The target is the His-Xaa-Ser system protein HxsD from Flavobacteriaceae.

Target sequence: MDKNLALFTQINSLSYWLLQESNFKSSVSLDATDDSFFISIKDGLESIYKHHIEDFSKKDQRFLRIELSSIVSHLLQIKRSVQKHKQAS

Starting nanobody (VHH) binder: EVQLVESGGGLVQPGGSLRLSCAASRFNFSDGDNYWVRQAPGKGLEWVSEITKEHGSTKYPDSVKGRFTISRDNAKNTLYLQMNSLRPEDTAVYYCAAVPTVEDDDGEGFVVFYRGQGTLVTVSS

Predicted complex (target, then binder):
Amino acid sequence: MDKNLALFTQINSLSYWLLQESNFKSSVSLDATDDSFFISIKDGLESIYKHHIEDFSKKDQRFLRIELSSIVSHLLQIKRSVQKHKQAS
Amino acid sequence: EVQLVESGGGLVQPGGSLRLSCAASRFNFSDGDNYWVRQAPGKGLEWVSEITKEHGSTKYPDSVKGRFTISRDNAKNTLYLQMNSLRPEDTAVYYCAAVPTVEDDDGEGFVVFYRGQGTLVTVSS
């Protein structure tokens, strides 16, 4: 499996989990027309996480892997925070 | 908690050498690909070396090829960067980085990114 494809799958899976298990609004977009990738996690009107990758198809594959895996790490921190809040309630 | 701690940075004259070390705790470097990356003042992040999980294959961008060498000691869980023939443009904060697979609390595996806080290398007369 393409390592970057696996990372996109993980990002989408975590974003969907947040939609189902929290009040956060998640938005994930891979746009072939603009050659870009975008993710945003919001708590109401406040953005708590945002990442935008431009010139997606022209990126060095090692940097793309690093950038995407960094997004996964951040989403996992948000997931952990949601889980701790639920356990405390 | 996961920690990566870089060491070995400092001030060196052009043409000199330095060896950076990175010790990891609570994960193994052998569980994924490893990198050294750097950030020069006022610039973005640049990768400067890669060592692969499976075969320990190494790769370098043209800017450092032949001068920098990445290596890994799995028994000590330590990543190294040997830097030779240093130039003023090599001045940067150097970070070790790892992209391993880890399990979350639900037992699902995710490919994640760990990076240390960095060590400063200054190449100046």

All structures and outcomes here are computed predictions, not experimental measurements.

Only variants that improve binding fit the budget. Does mutating the binder's phenylalanine 110 to glycine qualify?

Prediction: It doesn't; modelled binding falls far below that of the starting design. Phe110, in the CDR3 loop, rests against the target's Gln10, Leu14, Val72 and Leu76. With glycine, the binder cannot be placed reliably, plausibly because no side chain remains to cover this largely hydrophobic patch. Phe110 stays.

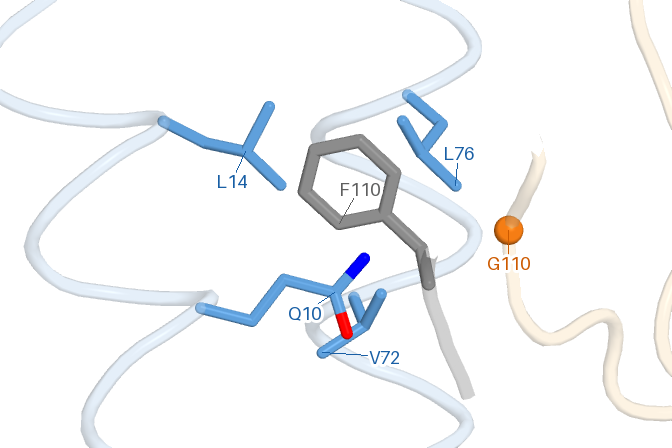
Phenylalanine 110 to glycine, with the old residue gray, the new one orange, and target Gln10, Leu14, Val72 and Leu76 blue. Dashes in these pictures mark polar contacts in a single prediction; the text goes by what most predictions agree on, which may be fewer bonds.

Suppose someone mutates phenylalanine 113 to leucine, also in CDR3. Would that be an upgrade for binding?

Prediction: Yes, a large predicted upgrade over the start. Both residues lie against the target's Ile66, Ser69 and Ser70 and make a backbone hydrogen bond to its Ser73. Elsewhere, binder Trp47 gains contact with target Asp60, and binder Val112 with target Ser73. Leucine may fit this helical surface better than a flat ring, letting other residues settle in. This becomes the best design so far.

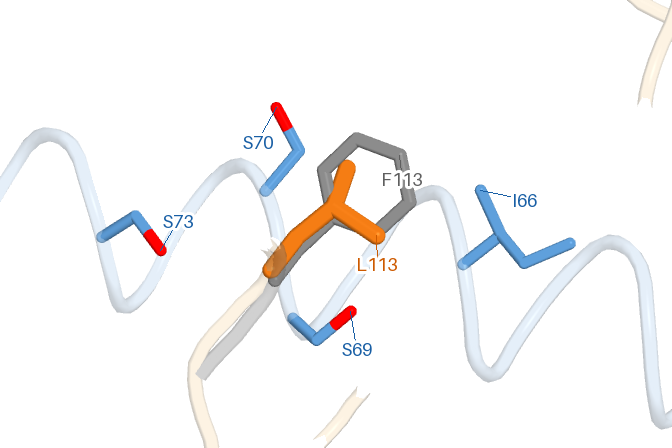
Phenylalanine 113 to leucine, beside target Ile66, Ser69, Ser70 and Ser73.

Is mutating valine 111 to isoleucine in that design's CDR3 affinity-enhancing, affinity-reducing or affinity-neutral?

Prediction: Affinity-enhancing, as modelled. Either residue touches target Leu7 and makes a backbone hydrogen bond to target Gln10, while binder Val112 loses its contact with target Ser73. The contacts do not explain the gain, though the extra carbon may cover Leu7 more fully. Ile111 is carried forward with Leu113.

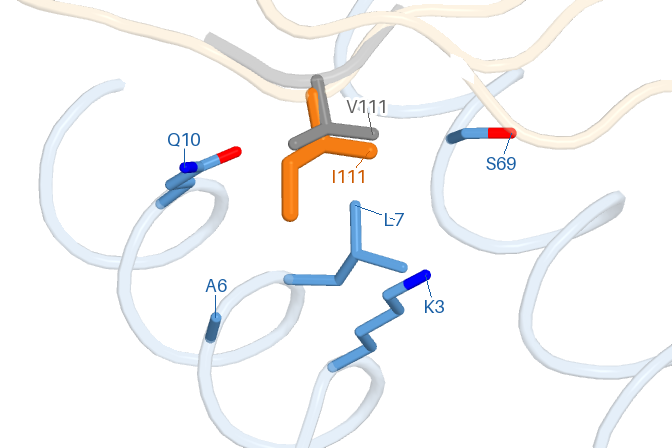
Valine 111 to isoleucine, with target Lys3, Ala6, Leu7, Gln10 and Ser69.

Does mutating the binder's leucine 113 to histidine earn a place in a budget reserved for better binders?

Prediction: It doesn't; computed binding drops sharply from the best design so far. Histidine keeps the contacts with target Ser69, Ser70 and Ser73 but loses Ile66. A polar ring is probably a poor partner for that hydrophobic side chain. Leu113 stays.

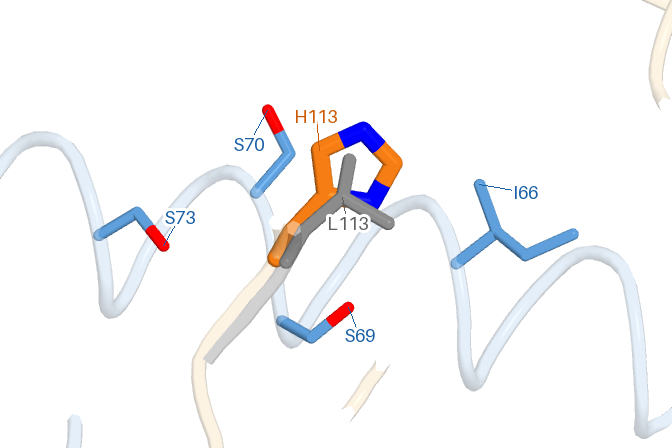
Leucine 113 to histidine, beside target Ile66, Ser69, Ser70 and Ser73.

Would switching the binder's leucine 113 to glutamate be an upgrade?

Prediction: No, a large predicted downgrade. Glutamate retains the target's three serines as partners and adds a hydrogen bond between its own backbone and that of Ser69, but no longer packs against target Ile66. The new bond apparently cannot repay replacing a hydrophobic contact with a charge. Leucine is kept.

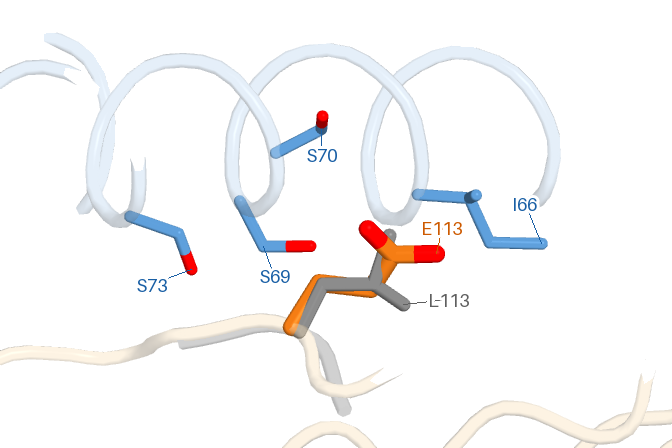
Leucine 113 to glutamate, near target Ile66, Ser69, Ser70 and Ser73.

Does mutating the binder's leucine 113 to aspartate enhance affinity, reduce it or leave it alone?

Prediction: It greatly reduces expected affinity. Leucine sits against target Ile66, Ser69 and Ser70, whereas the aspartate design has no dependable bound arrangement from which to read contacts. Stripping water from a short, charged side chain is a likely cost. The mutation is dropped.

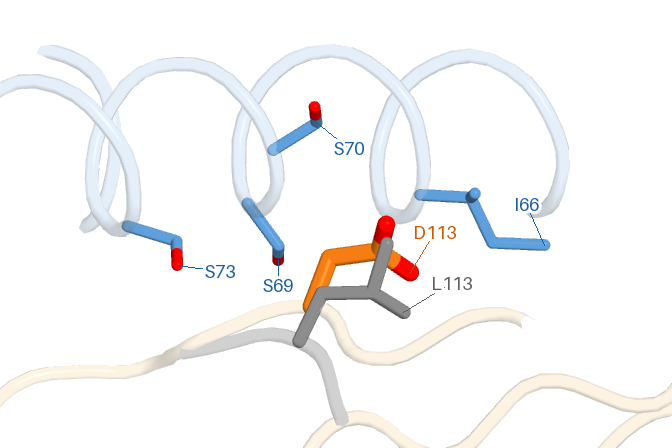
Leucine 113 to aspartate, with target Ile66, Ser69, Ser70 and Ser73.

If only improvements are funded, does mutating the binder's phenylalanine 110 to tryptophan qualify?

Prediction: It qualifies; modelled binding goes up. Tryptophan meets the same target residues, Gln10, Leu14, Val72 and Leu76, and its larger ring system may cover them more completely. The gain comes even though binder Asp104 and Asp106 lose their salt bridges to target Lys79. Trp110 joins Ile111 and Leu113 in the best design so far.

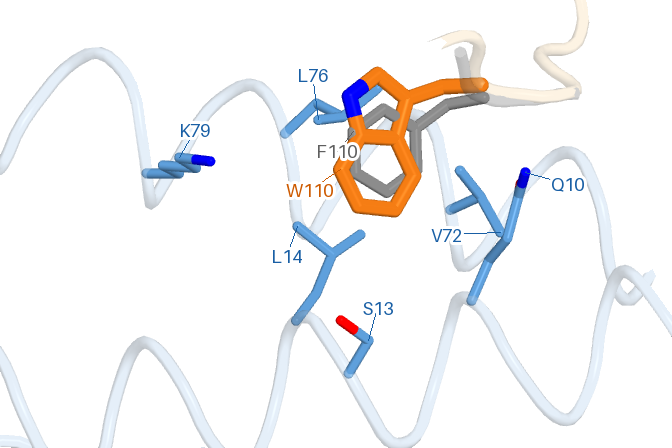
Phenylalanine 110 to tryptophan, among target Gln10, Ser13, Leu14, Val72, Leu76 and Lys79.

Suppose the next mutation is tyrosine 35 to tryptophan, in CDR1. Is that an upgrade?

Prediction: No, a steep downgrade in computed binding. Tyr35 lies against target Arg62 and Ile66 and hydrogen bonds to Arg65. Tryptophan touches Arg65 and Ile66 but loses that bond and the Arg62 contact. Binder Trp47 also loses a hydrogen bond to target Asp60, and binder Lys59 its packing against Arg62. The bulkier ring may shift the interface, and new contacts, such as binder Leu45 with target Phe63, do not compensate. Tyr35 stays.

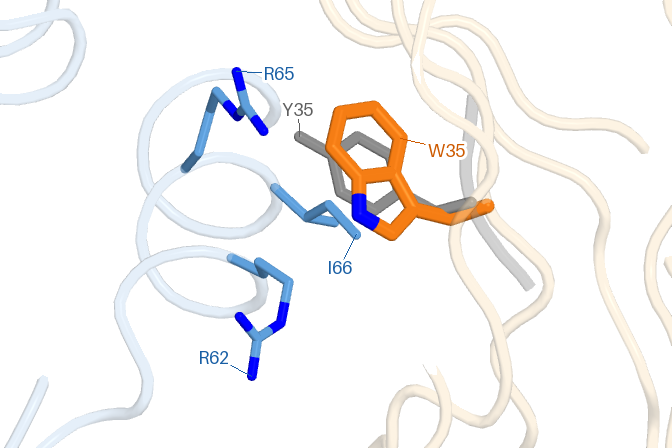
Tyrosine 35 to tryptophan, beside target Arg62, Arg65 and Ile66.

How would you categorise the binder mutation tyrosine 35 to valine: affinity-enhancing, affinity-reducing or affinity-neutral?

Prediction: Strongly affinity-reducing, as computed. Valine keeps only target Ile66 and seems too short to reach either arginine. Binder Val99 now touches target Arg65, but its side chain cannot replace tyrosine's hydrogen bond. Tyrosine is retained.

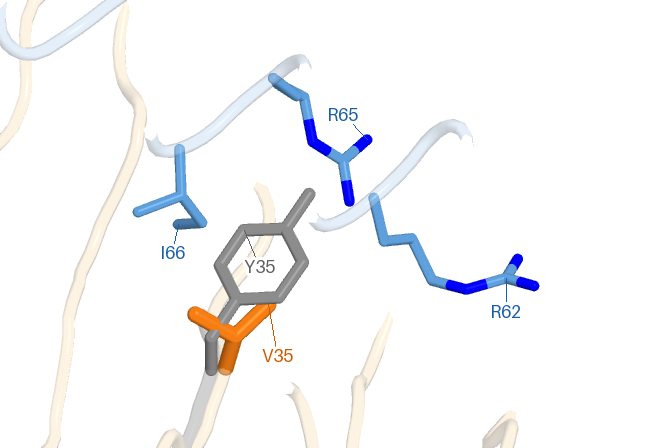
Tyrosine 35 to valine, near target Arg62, Arg65 and Ile66.

With Trp110 now in the binder, does leucine 113 to aspartate qualify as an improvement worth paying for?

Prediction: It doesn't; expected binding again falls steeply. Leucine's fit along the target helix gives way to a complex that cannot be modelled with confidence. The better residue at 110 apparently cannot offset a charge here, so Leu113 remains.

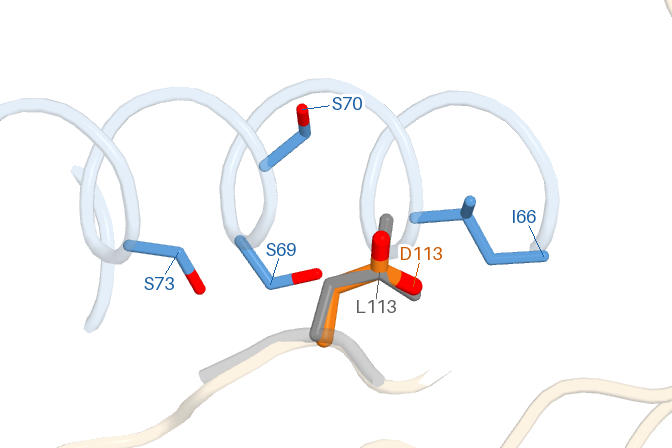
Leucine 113 to aspartate, beside target Ile66, Ser69, Ser70 and Ser73.

If someone changes the binder's tyrosine 35 to glutamine, is binding upgraded?

Prediction: No, the model gives a large downgrade. Glutamine can form hydrogen bonds, yet here it only touches target Ile66, losing the Arg62 contact and the bond to Arg65. Binder Val99 again meets target Arg65. Polarity without tyrosine's reach and ring appears insufficient, and Tyr35 stays.

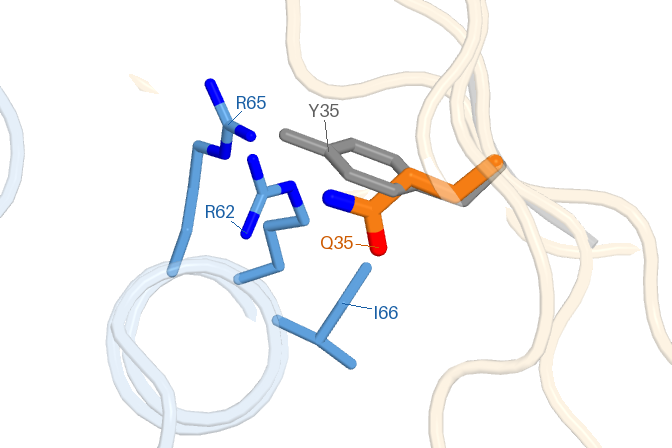
Tyrosine 35 to glutamine, with target Arg62, Arg65 and Ile66.

Is lysine 59 to tryptophan, in the binder's CDR2, affinity-enhancing, affinity-reducing or affinity-neutral?

Prediction: About affinity-neutral in the model. Lys59 rests against target Arg62, bringing like charges close. Tryptophan keeps the contact and removes the charge, which sounds helpful, so the contacts do not explain the flat result. The best design so far keeps Lys59.

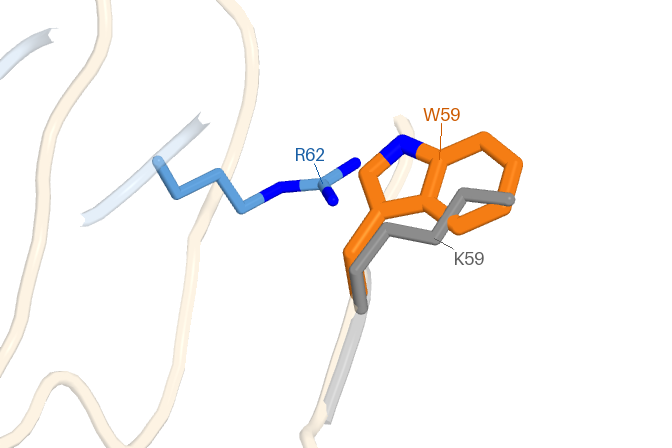
Lysine 59 to tryptophan, beside target Arg62.

On a budget for stronger binders only, does the binder mutation leucine 113 to serine make the cut?

Prediction: It doesn't; predicted binding is far weaker. Serine hydrogen bonds to target Ser69 and the backbone of Ile66 and Ser70, and keeps the bond to Ser73, but loses leucine's packing against Ile66 and Ser70. Binder Val37, Leu45 and Trp47 gain contact with target Phe63, while binder Lys59 stops packing against target Arg62. The added bonds seem worth less than leucine's nonpolar bulk, so leucine stays.

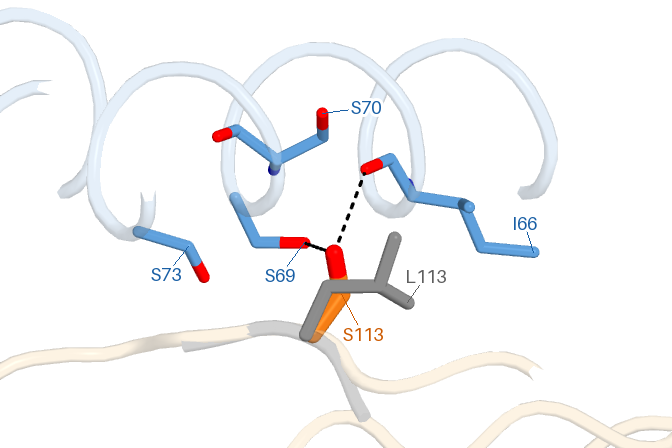
Leucine 113 to serine, near target Ile66, Ser69, Ser70 and Ser73.

Suppose someone mutates the binder's tryptophan 110 to methionine. Would that be an upgrade?

Prediction: No, a major downgrade in modelled binding. Methionine reaches target Gln10, Leu14 and Leu76 but not Val72. Binder Gly109 loses its backbone hydrogen bond to Gln10, although binder Ile111 gains packing there and both salt bridges to target Lys79 return. A slim, flexible chain probably fills the patch less well than a broad ring. Trp110 is kept.

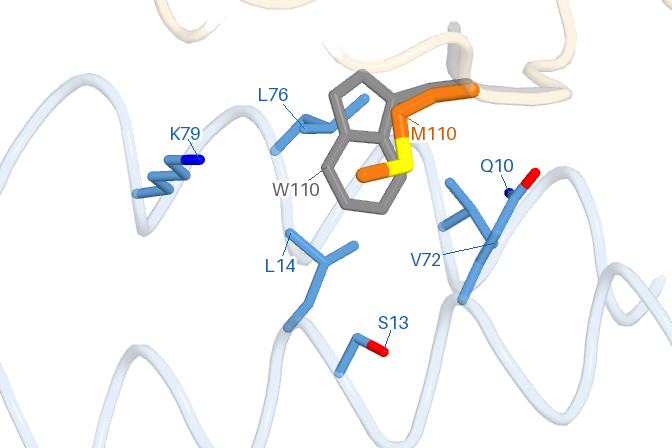
Tryptophan 110 to methionine, among target Gln10, Ser13, Leu14, Val72, Leu76 and Lys79.

Which describes the binder mutation tyrosine 35 to threonine: affinity-enhancing, affinity-reducing or affinity-neutral?

Prediction: Affinity-reducing, by a wide computed margin. Like valine, threonine touches only target Ile66, with binder Val99 meeting target Arg65. Its hydroxyl presumably sits too near the backbone to reproduce tyrosine's bond to Arg65, and it has no ring to lay against Arg62. Tyr35 remains.

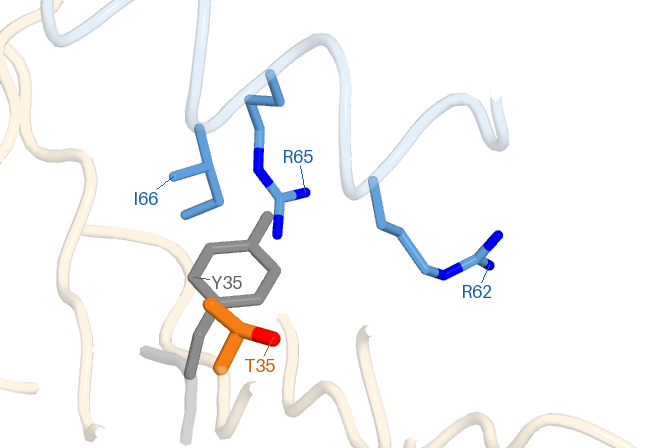
Tyrosine 35 to threonine, beside target Arg62, Arg65 and Ile66.

Does mutating the binder's leucine 113 to alanine merit funds set aside for improved binding?

Prediction: It doesn't; expected binding drops a long way. Alanine preserves the contacts with target Ser69, Ser70 and Ser73 but misses Ile66. Gains elsewhere, including a salt bridge from binder Asp104 to target Lys79, do not make up the difference. Since alanine is nonpolar too, size seems to matter as well as chemistry. Leu113 stays.

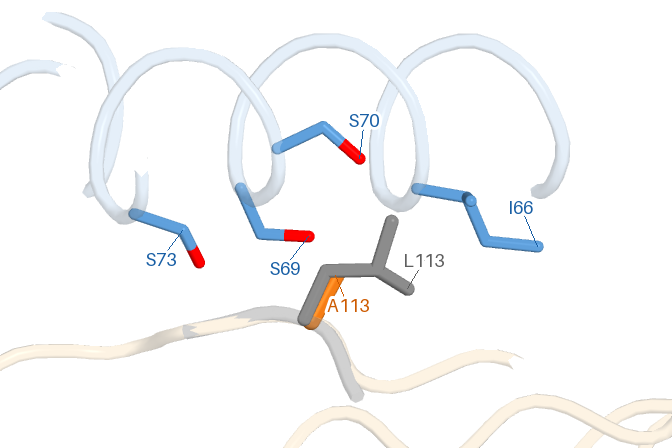
Leucine 113 to alanine, with target Ile66, Ser69, Ser70 and Ser73.

Would changing the binder's leucine 113 to threonine be an upgrade?

Prediction: No, a large predicted downgrade. Threonine makes the same hydrogen bonds as serine and rests against target Ser69 and Ser70, yet also lacks leucine's packing against Ile66. Bonding to that residue's backbone appears to be no substitute for hydrophobic contact. Leucine is retained.

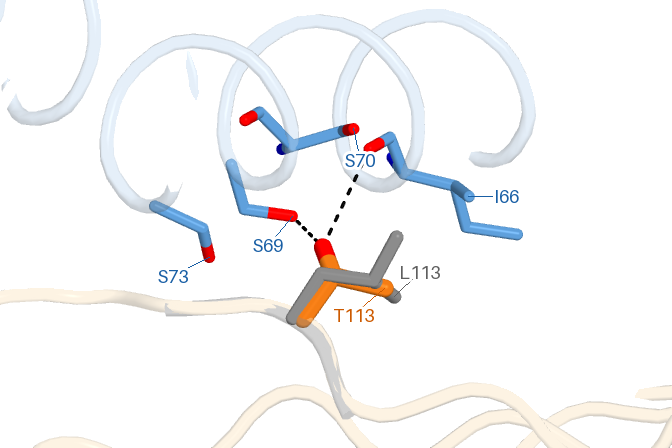
Leucine 113 to threonine, near target Ile66, Ser69, Ser70 and Ser73.

Does the binder mutation tryptophan 110 to isoleucine count as affinity-enhancing, affinity-reducing or affinity-neutral?

Prediction: Sharply affinity-reducing, as modelled. Isoleucine keeps target Gln10, Val72 and Leu76 but loses Leu14. Binder Ile111 gains packing against Gln10, but binder Gly109 loses its backbone bond there, and binder Leu113 parts from target Ile66. Hydrophobicity alone seems inadequate without the breadth to span the patch. Trp110 stays.

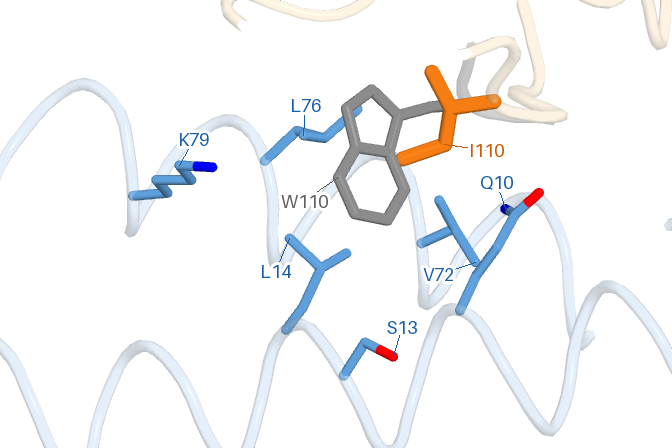
Tryptophan 110 to isoleucine, among target Gln10, Ser13, Leu14, Val72, Leu76 and Lys79.

The best design overall combines phenylalanine 110 to tryptophan, valine 111 to isoleucine and phenylalanine 113 to leucine. It is predicted to bind far better than the start, with a confidently modelled interface.

Final sequence: EVQLVESGGGLVQPGGSLRLSCAASRFNFSDGDNYWVRQAPGKGLEWVSEITKEHGSTKYPDSVKGRFTISRDNAKNTLYLQMNSLRPEDTAVYYCAAVPTVEDDDGEGWIVLYRGQGTLVTVSS

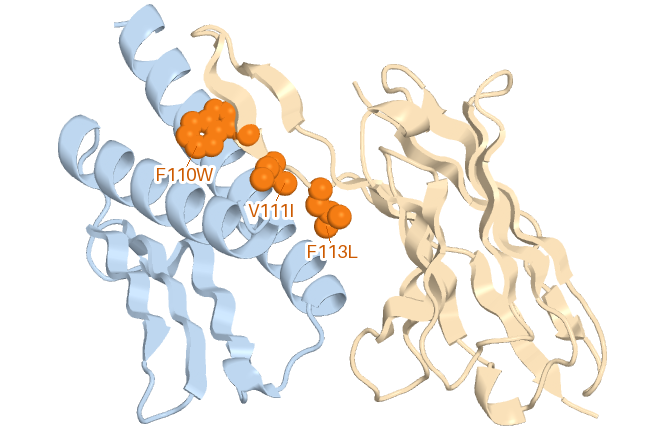
The final complex, with the target pale blue, the binder pale orange and the side chains that differ from the start as orange spheres.

For this target, the predictions favor well-fitted hydrophobic CDR3 side chains against its helices. Binder position 110 needs a broad aromatic residue spanning target Gln10, Leu14, Val72 and Leu76, with tryptophan ahead of phenylalanine. At 111, isoleucine is preferred to valine against target Leu7. At 113, leucine does best, reaching target Ile66 without phenylalanine's bulk. Backbone hydrogen bonds to target Gln10 and Ser73 accompany this packing.

At binder position 35 they favor tyrosine, the only residue tried that touches target Arg62 and Ile66 while hydrogen bonding to Arg65. Binder Asp33 pairs with target Lys3, binder Glu50 with both arginines, and framework Trp47 contacts target Asp60 and Arg62, though no mutation tests their importance. Binder position 59 accepts lysine or tryptophan about equally.

The predictions argue against smaller, nonaromatic residues at 110, against small, polar or charged ones at 113, and against shrinking or enlarging Tyr35. Extra hydrogen bonds, or salt bridges to target Lys79, are not expected to repay the loss of a well-fitted side chain at these positions.